# Designing a minibinder against ribosomal RNA small subunit methyltransferase G

The target is ribosomal RNA small subunit methyltransferase G from Oxalobacter. Its binding site comprises a short helix, neighboring strands and the adjoining loops.

Target sequence: MSRKNIITVERAEVEFRLKSGIKELGILLDDIQLGKLVDFLFLLGKWNSTYNLTAIRDIYSMLTYHLLDSLSVAACLSTCENILDVGSGAGLPGLVLATVYPDKRVSMIDVVQKKTAFINQVRIELGLDNVTVYSGRVEKLSVEDKFDAIISRAFSSLSDFVGLACHLLKENGKFYAMKGLIPFDEIGNLDSGWKVSRIQPLKVPQLDAQRHLIIIESAGTTVD

Starting sequence of the 63-residue minibinder: MKRKLSPEELRERAFEQLMELVERGEVPPSPSTPSMLKEFMELLPQEKREQLKRALRKQGWDV

This is the structural model for those sequences.
Amino acid sequence: MSRKNIITVERAEVEFRLKSGIKELGILLDDIQLGKLVDFLFLLGKWNSTYNLTAIRDIYSMLTYHLLDSLSVAACLSTCENILDVGSGAGLPGLVLATVYPDKRVSMIDVVQKKTAFINQVRIELGLDNVTVYSGRVEKLSVEDKFDAIISRAFSSLSDFVGLACHLLKENGKFYAMKGLIPFDEIGNLDSGWKVSRIQPLKVPQLDAQRHLIIIESAGTTVD
Amino acid sequence: MKRKLSPEELRERAFEQLMELVERGEVPPSPSTPSMLKEFMELLPQEKREQLKRALRKQGWDV
Repeated sequence: MSRKNIITVERAEVEFRLKSGIKELGILLDDIQLGKLVDFLFLLGKWNSTYNLTAIRDIYSMLTYHLLDSLSVAACLSTCENILDVGSGAGLPGLVLATVYPDKRVSMIDVVQKKTAFINQVRIELGLDNVTVYSGRVEKLSVEDKFDAIISRAFSSLSDFVGLACHLLKENGKFYAMKGLIPFDEIGNLDSGWKVSRIQPLKVPQLDAQRHLIIIESAGTTVD
Repeated sequence: MKRKLSPEELRERAFEQLMELVERGEVPPSPSTPSMLKEFMELLPQEKREQLKRALRKQGWDV
């Protein structure tokens, strides 16, 4: 089988599995959005061979652990308008959210220049006009319009996530922390100014793994 | 002065937040979650464990 035929078979299988996962998640995408998500996955695979953007090298594992995993949180952000993805890495979940929601503003920040360069490449190639990319430390970021949603897959600590990014959160905005297991100790360690408002279990299609979205909001002013 | 919280202090604060969430229906039932909740509850004093179990059962959890 020629190299060209192998890639064509892989692309068709990826598209089939992606369509199945999107149906399971109840997400409605047009053919253009579907094509962009498939293109993103193959761009990630191509550039990962050179730049080591992710430890996952198998395209079907990238489909489940990265693409379908990112899609699993999309419904939780459906009412948000201005989203920041902190520690975005290869643009996950940020690029996926930007593709699913072309009418929302999606910003991504990472300290690693090769990762933000890749995100910019994908933004340009897929024509994602709703994407802004920042290179640097989130605690030093300043923006004109604060975010109503700040999401991350990258932080090991809820208190660090909130503490480093809270200056960017709009009044009544929320943090969205993507976790495997429910992080009981991290919840207990949250500063008293913040509280968990919801623990949303997530089902990632084609992946037998535990996933939860921890949603955090300001605790507000104490009432006597 | 910031000090490191003890494991017991962390669990107590987590319990308080979890109870409020469960009572408000903000921890939906999931087939993938029960063992984690059971493990957490085993670390609680008996009275708090039973309180949390009761609240979870009202929300449809199998605990």

In the starting design, the binder's first helix lies against target residues F184 to I199. The loop that follows runs past target R198, P201 and H212, and the second helix covers target L181, I182 and F184. Every target residue discussed here is numbered above 170, so lower numbers always belong to the binder.

All structures, and all judgments of how a mutation affects binding, come from computation rather than measurement. Each variant is built from and compared with the baseline, the best design up to that point.

## The first helix, the loop and their neighbors

The variant R13->E + E26->R is predicted to weaken binding greatly. In the baseline, R13 hydrogen-bonds to the backbone of target G188 and L190, while E26 forms a salt bridge with target R198. Glutamate cannot donate hydrogen bonds to backbone carbonyls, and arginine at position 26 would face another positive charge. Either could be responsible, but the variant cannot be placed reliably on the target, so its contacts are unknown.

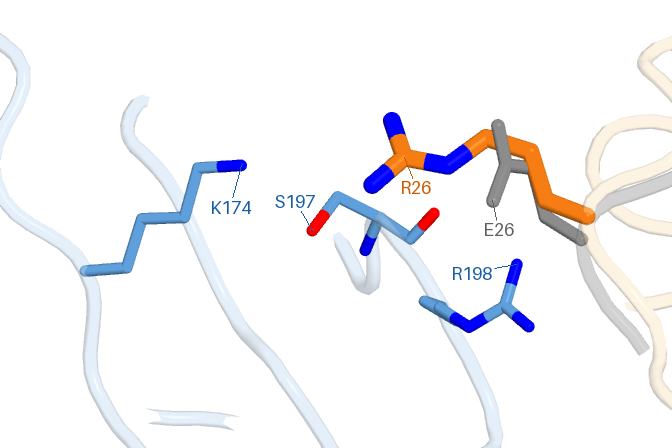
E26->R, overlaid on the baseline pose near target S197 and R198, with the old side chain in gray, the new one in orange and target residues in blue. Each close-up shows one of several predicted models, with close polar atoms joined by dashes; the discussion ignores those that don't recur across predictions.

P28->Y + M36->F is expected to reduce affinity sharply. P28 normally rests against target R198 and P201, and M36 fits among target L181, I182 and H212. No dependable binding mode emerges for the variant. Aromatic rings may be too bulky for these places, and removing proline may also loosen the loop.

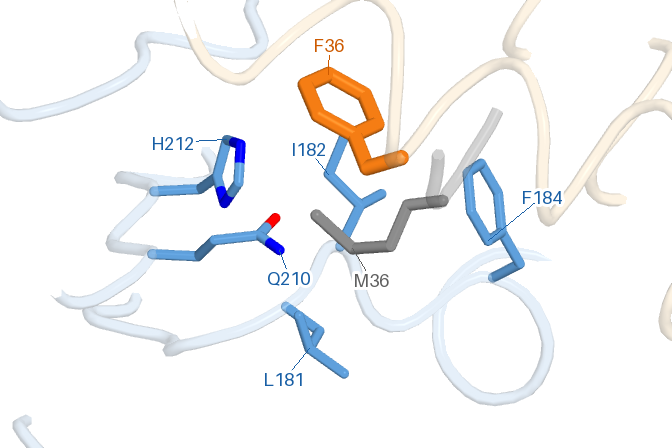
M36->F beside target L181, I182, F184 and H212.

Combining Q17->F + T33->L is predicted to be severely damaging. Q17 hydrogen-bonds to the backbone of target I187 and V196, and T33 to target H212. Although the variant's bound structure is uncertain, neither new side chain can form hydrogen bonds, so polar target groups may be left without partners.

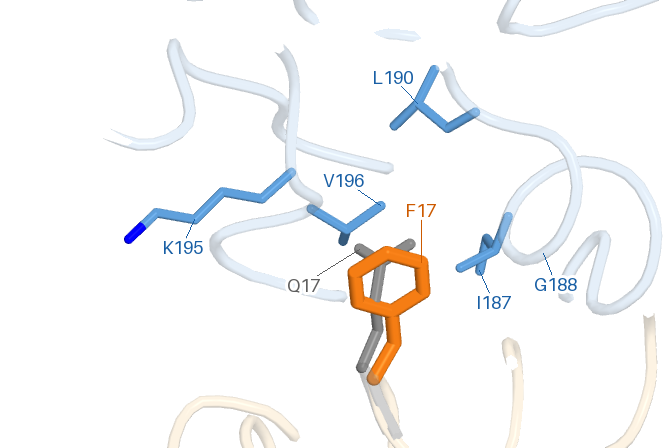
Q17->F with target I187, G188, L190 and V196.

For R13->E + L21->R, binding is predicted to weaken greatly, and no convincing complex is obtained. Besides removing the hydrogen-bond donor at position 13, this pair puts a charge where L21 lies against target V196, S197 and I199. Burying that charge is probably costly, though its effect cannot be separated from that of R13->E.

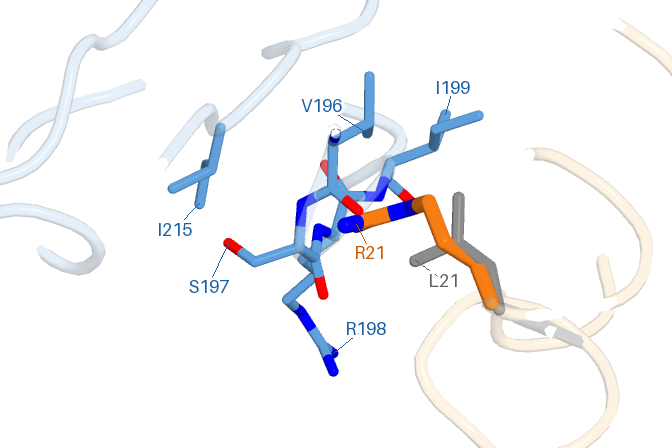
L21->R, overlaid on the baseline pose near target V196, S197 and I199.

## Around the target's short helix

The single mutation Q17->R is predicted to strengthen binding. Like glutamine, arginine touches target I187 and hydrogen-bonds to its backbone, but it exchanges the bond to V196 for bonds to the backbone of G188 and L190. Binder L18 also comes into contact with target F184. The end of a helix exposes carbonyl oxygens, and arginine's long reach and positive, donor-rich tip plausibly suit them. This variant becomes the baseline.

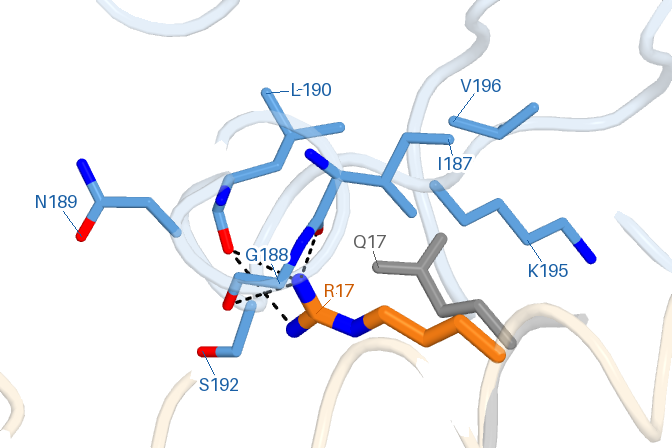
Q17->R with target I187, G188, L190 and V196.

R24->K + M36->W is predicted to be highly damaging. R24 only grazes target V196 and S197, whereas M36 now sits among target L181, I182, F184, Q210 and H212. Crowding by tryptophan is the likelier cause, echoing the earlier phenylalanine variant. However, neither ring is tested alone, and this variant also lacks a trustworthy bound structure.

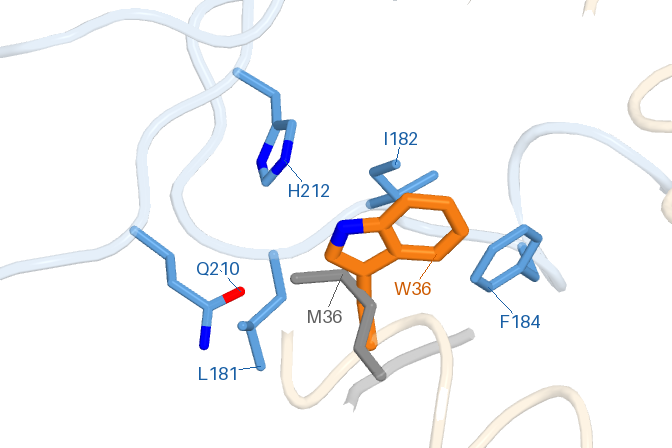
M36->W among target L181, I182, F184, Q210 and H212.

On its own, R13->K is expected to reduce affinity. Lysine still touches target G188 but loses the hydrogen bonds to the G188 and L190 backbone. Binder R17 also shifts, giving up its bonds at the helix end for the backbone of target V196 and approaching the like charge of target K195. Positive charge alone therefore seems insufficient at position 13, where arginine's geometry appears to matter.

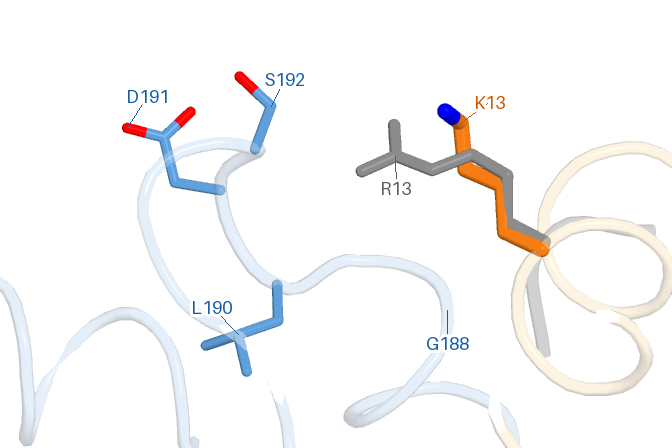
R13->K near target G188, L190, D191 and S192.

With R17->Y + P28->Y, affinity is expected to fall steeply. The mutations remove the arginine that bonds to target I187, G188 and L190, along with the proline beside target R198 and P201. The new contacts cannot be established, but a rigid tyrosine seems a poor substitute in either role.

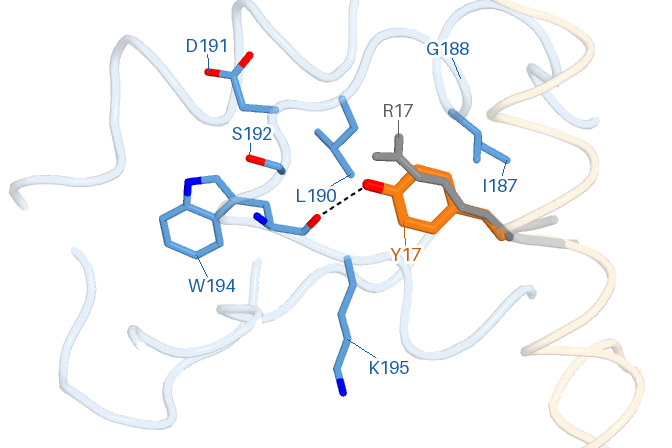
R17->Y near target I187, G188, L190 and K195.

The pair R17->K + F40->L is predicted to weaken binding greatly. K17 keeps the backbone bonds to target I187 and L190 but lacks the one to G188, and L40 still touches target F184. These modest differences do not fully explain so large an effect. Poorer coverage of the helix end and the loss of aromatic packing may both contribute.

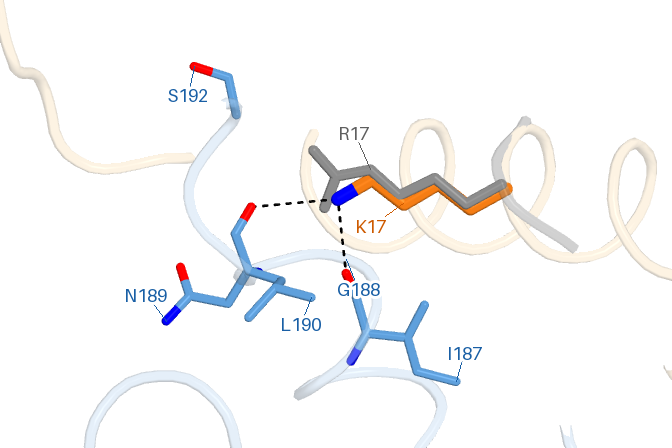
R17->K beside target I187, G188 and L190.

## The F184 patch and the binder's outer surface

M36->N + W61->F is predicted to be advantageous. Asparagine retains contact with target L181 and F184, gives up methionine's packing against Q210 and H212, and adds a hydrogen bond to the I182 backbone. Nearby, T33 loses its bond to target H212, the backbones of T33 and S35 bond to target Q210, and P34 settles against H212.

A smaller polar residue at position 36 may allow this segment to fit more closely. Position 61 makes no persistent target contact with either side chain, but an indirect contribution cannot be excluded. Both mutations join R17 in the baseline.

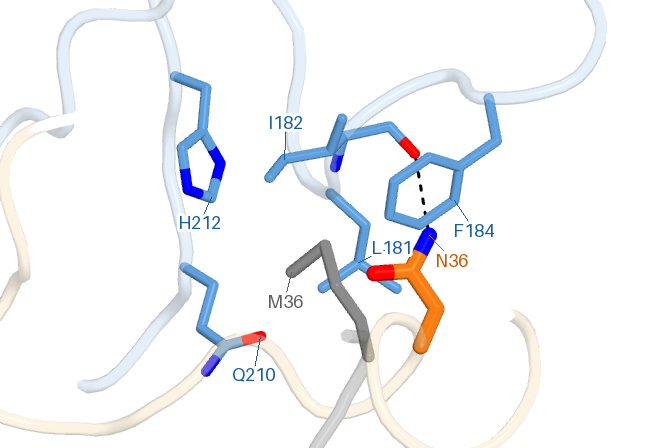
M36->N with target L181, I182, F184, Q210 and H212.

L37->Y is predicted to weaken binding. Tyrosine keeps leucine's contact with target F184 and also reaches I182. Across the interface, however, R17 trades its bonds at the helix end for the target V196 backbone, close to the positive K195. The larger ring may nudge the binder enough that a local gain costs better interactions elsewhere.

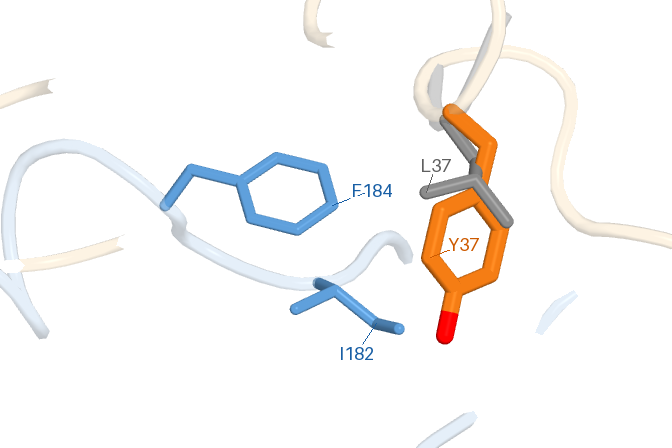
L37->Y beside target I182 and F184.

The variant E23->K + K58->A is predicted to be tolerated, with essentially unchanged binding. These positions, in the binder's first and third helices, have no lasting contact with the target before or after mutation, which probably explains the indifference. The baseline is retained.

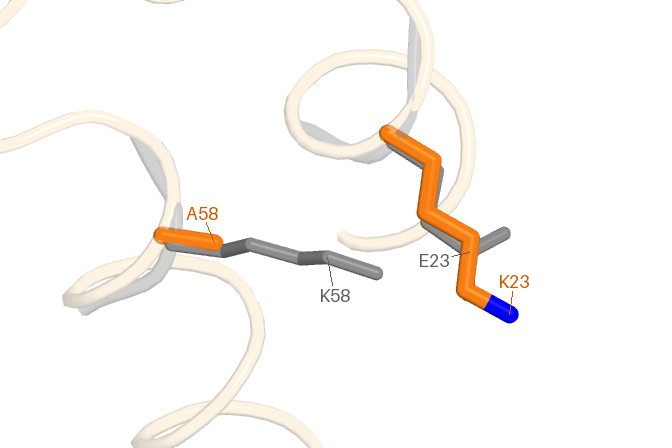
E23->K + K58->A on the binder.

A14->V + N36->D is expected to reduce affinity drastically. V14 touches target F184 as alanine does, and D36 preserves asparagine's contacts, including a bond to the target I182 backbone. Elsewhere, R13 loses its bond to target L190, T33 loses its bond to target Q210, and L10 exchanges target N189 for D185. Valine may wedge the first helix outward, or aspartate's charge may be unfavorable on this hydrophobic patch. The pair does not distinguish these explanations.

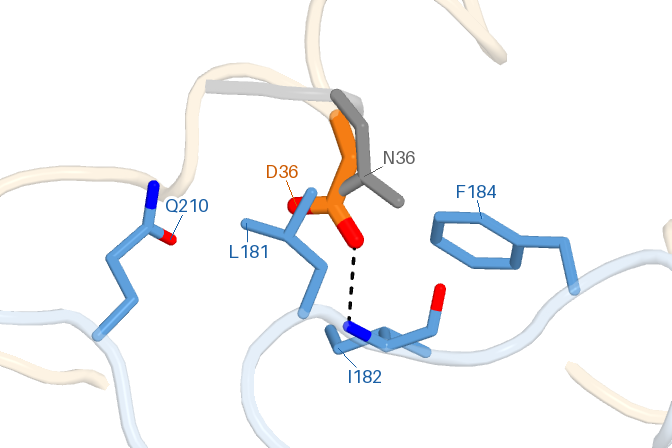
N36->D near target L181, I182, F184 and Q210.

## The rim of the site and the connecting loop

Binding is predicted to stay about the same with L10->K + L37->I. K10 keeps the contact with target N189 but not G188, while I37 touches target I182 as well as F184. Unlike tyrosine, isoleucine is about the size of leucine, which may be why R17 is undisturbed. Neither mutation is carried forward.

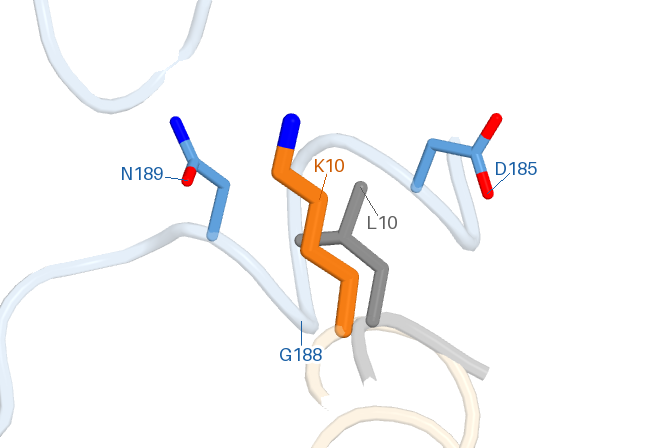
L10->K near target D185, G188 and N189.

P29->G + T33->P is predicted to be damaging. Glycine loses the glancing contact of P29 with target P201, and binder S30 also parts from P201. P33 retains the backbone bond to target Q210. Removing rigidity at one position and adding it at another may reshape the loop, though neither mutation is isolated.

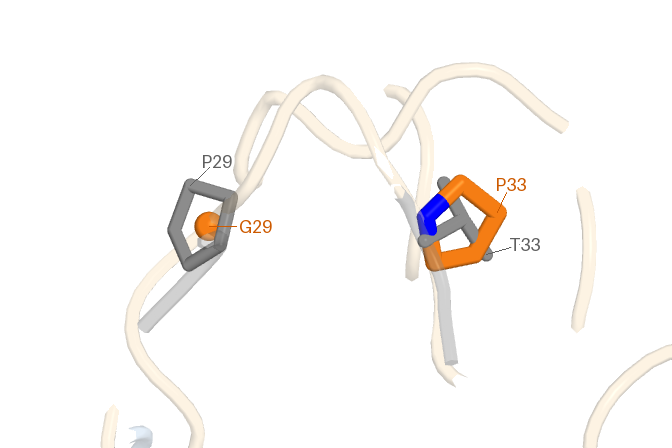
P29->G + T33->P in the binder's loop.

## The interface as a whole

The best design carries Q17->R + M36->N + W61->F. Its interface is modelled with confidence, and it is predicted to bind far more strongly than the starting design.

Final sequence: MKRKLSPEELRERAFERLMELVERGEVPPSPSTPSNLKEFMELLPQEKREQLKRALRKQGFDV

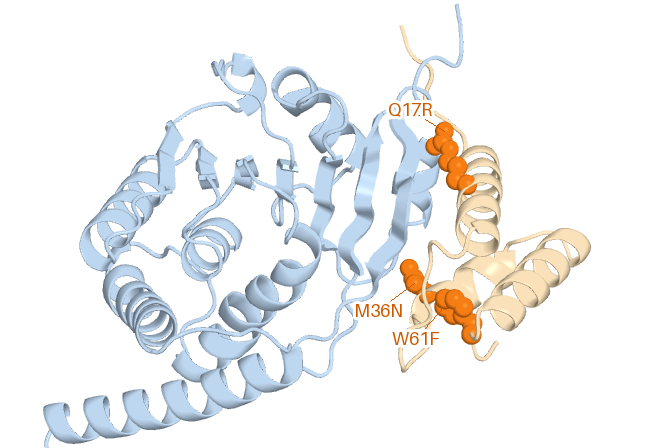
The final complex, with the target in pale blue, the binder in pale orange and the side chains from Q17->R + M36->N + W61->F as orange spheres.

The predictions favor a binder that satisfies this target's exposed backbone. Arginines at binder positions 13 and 17 engage the helix end around target I187, G188 and L190. A small, neutral, polar residue appears to suit position 36, where asparagine bonds to target I182 and the neighboring binder backbone meets Q210.

Hydrophobic packing supports these bonds: binder A14, L18, L37 and F40 surround target F184, while L21 and V27 cover the strand around target I199. In the loop, the favored design keeps an acidic E26 opposite target R198 and retains its original prolines.

The clearest changes to avoid are lysine at position 13 and tyrosine at 37, each predicted to weaken binding alone. Paired mutations argue more tentatively against charge reversal at 13 or 26, added charge at 21 or 36, and aromatic rings at 17, 28 or 36. They also counsel caution with conservative changes at 14, 17 and 40. Positions 10, 23 and 58 appear to offer more freedom.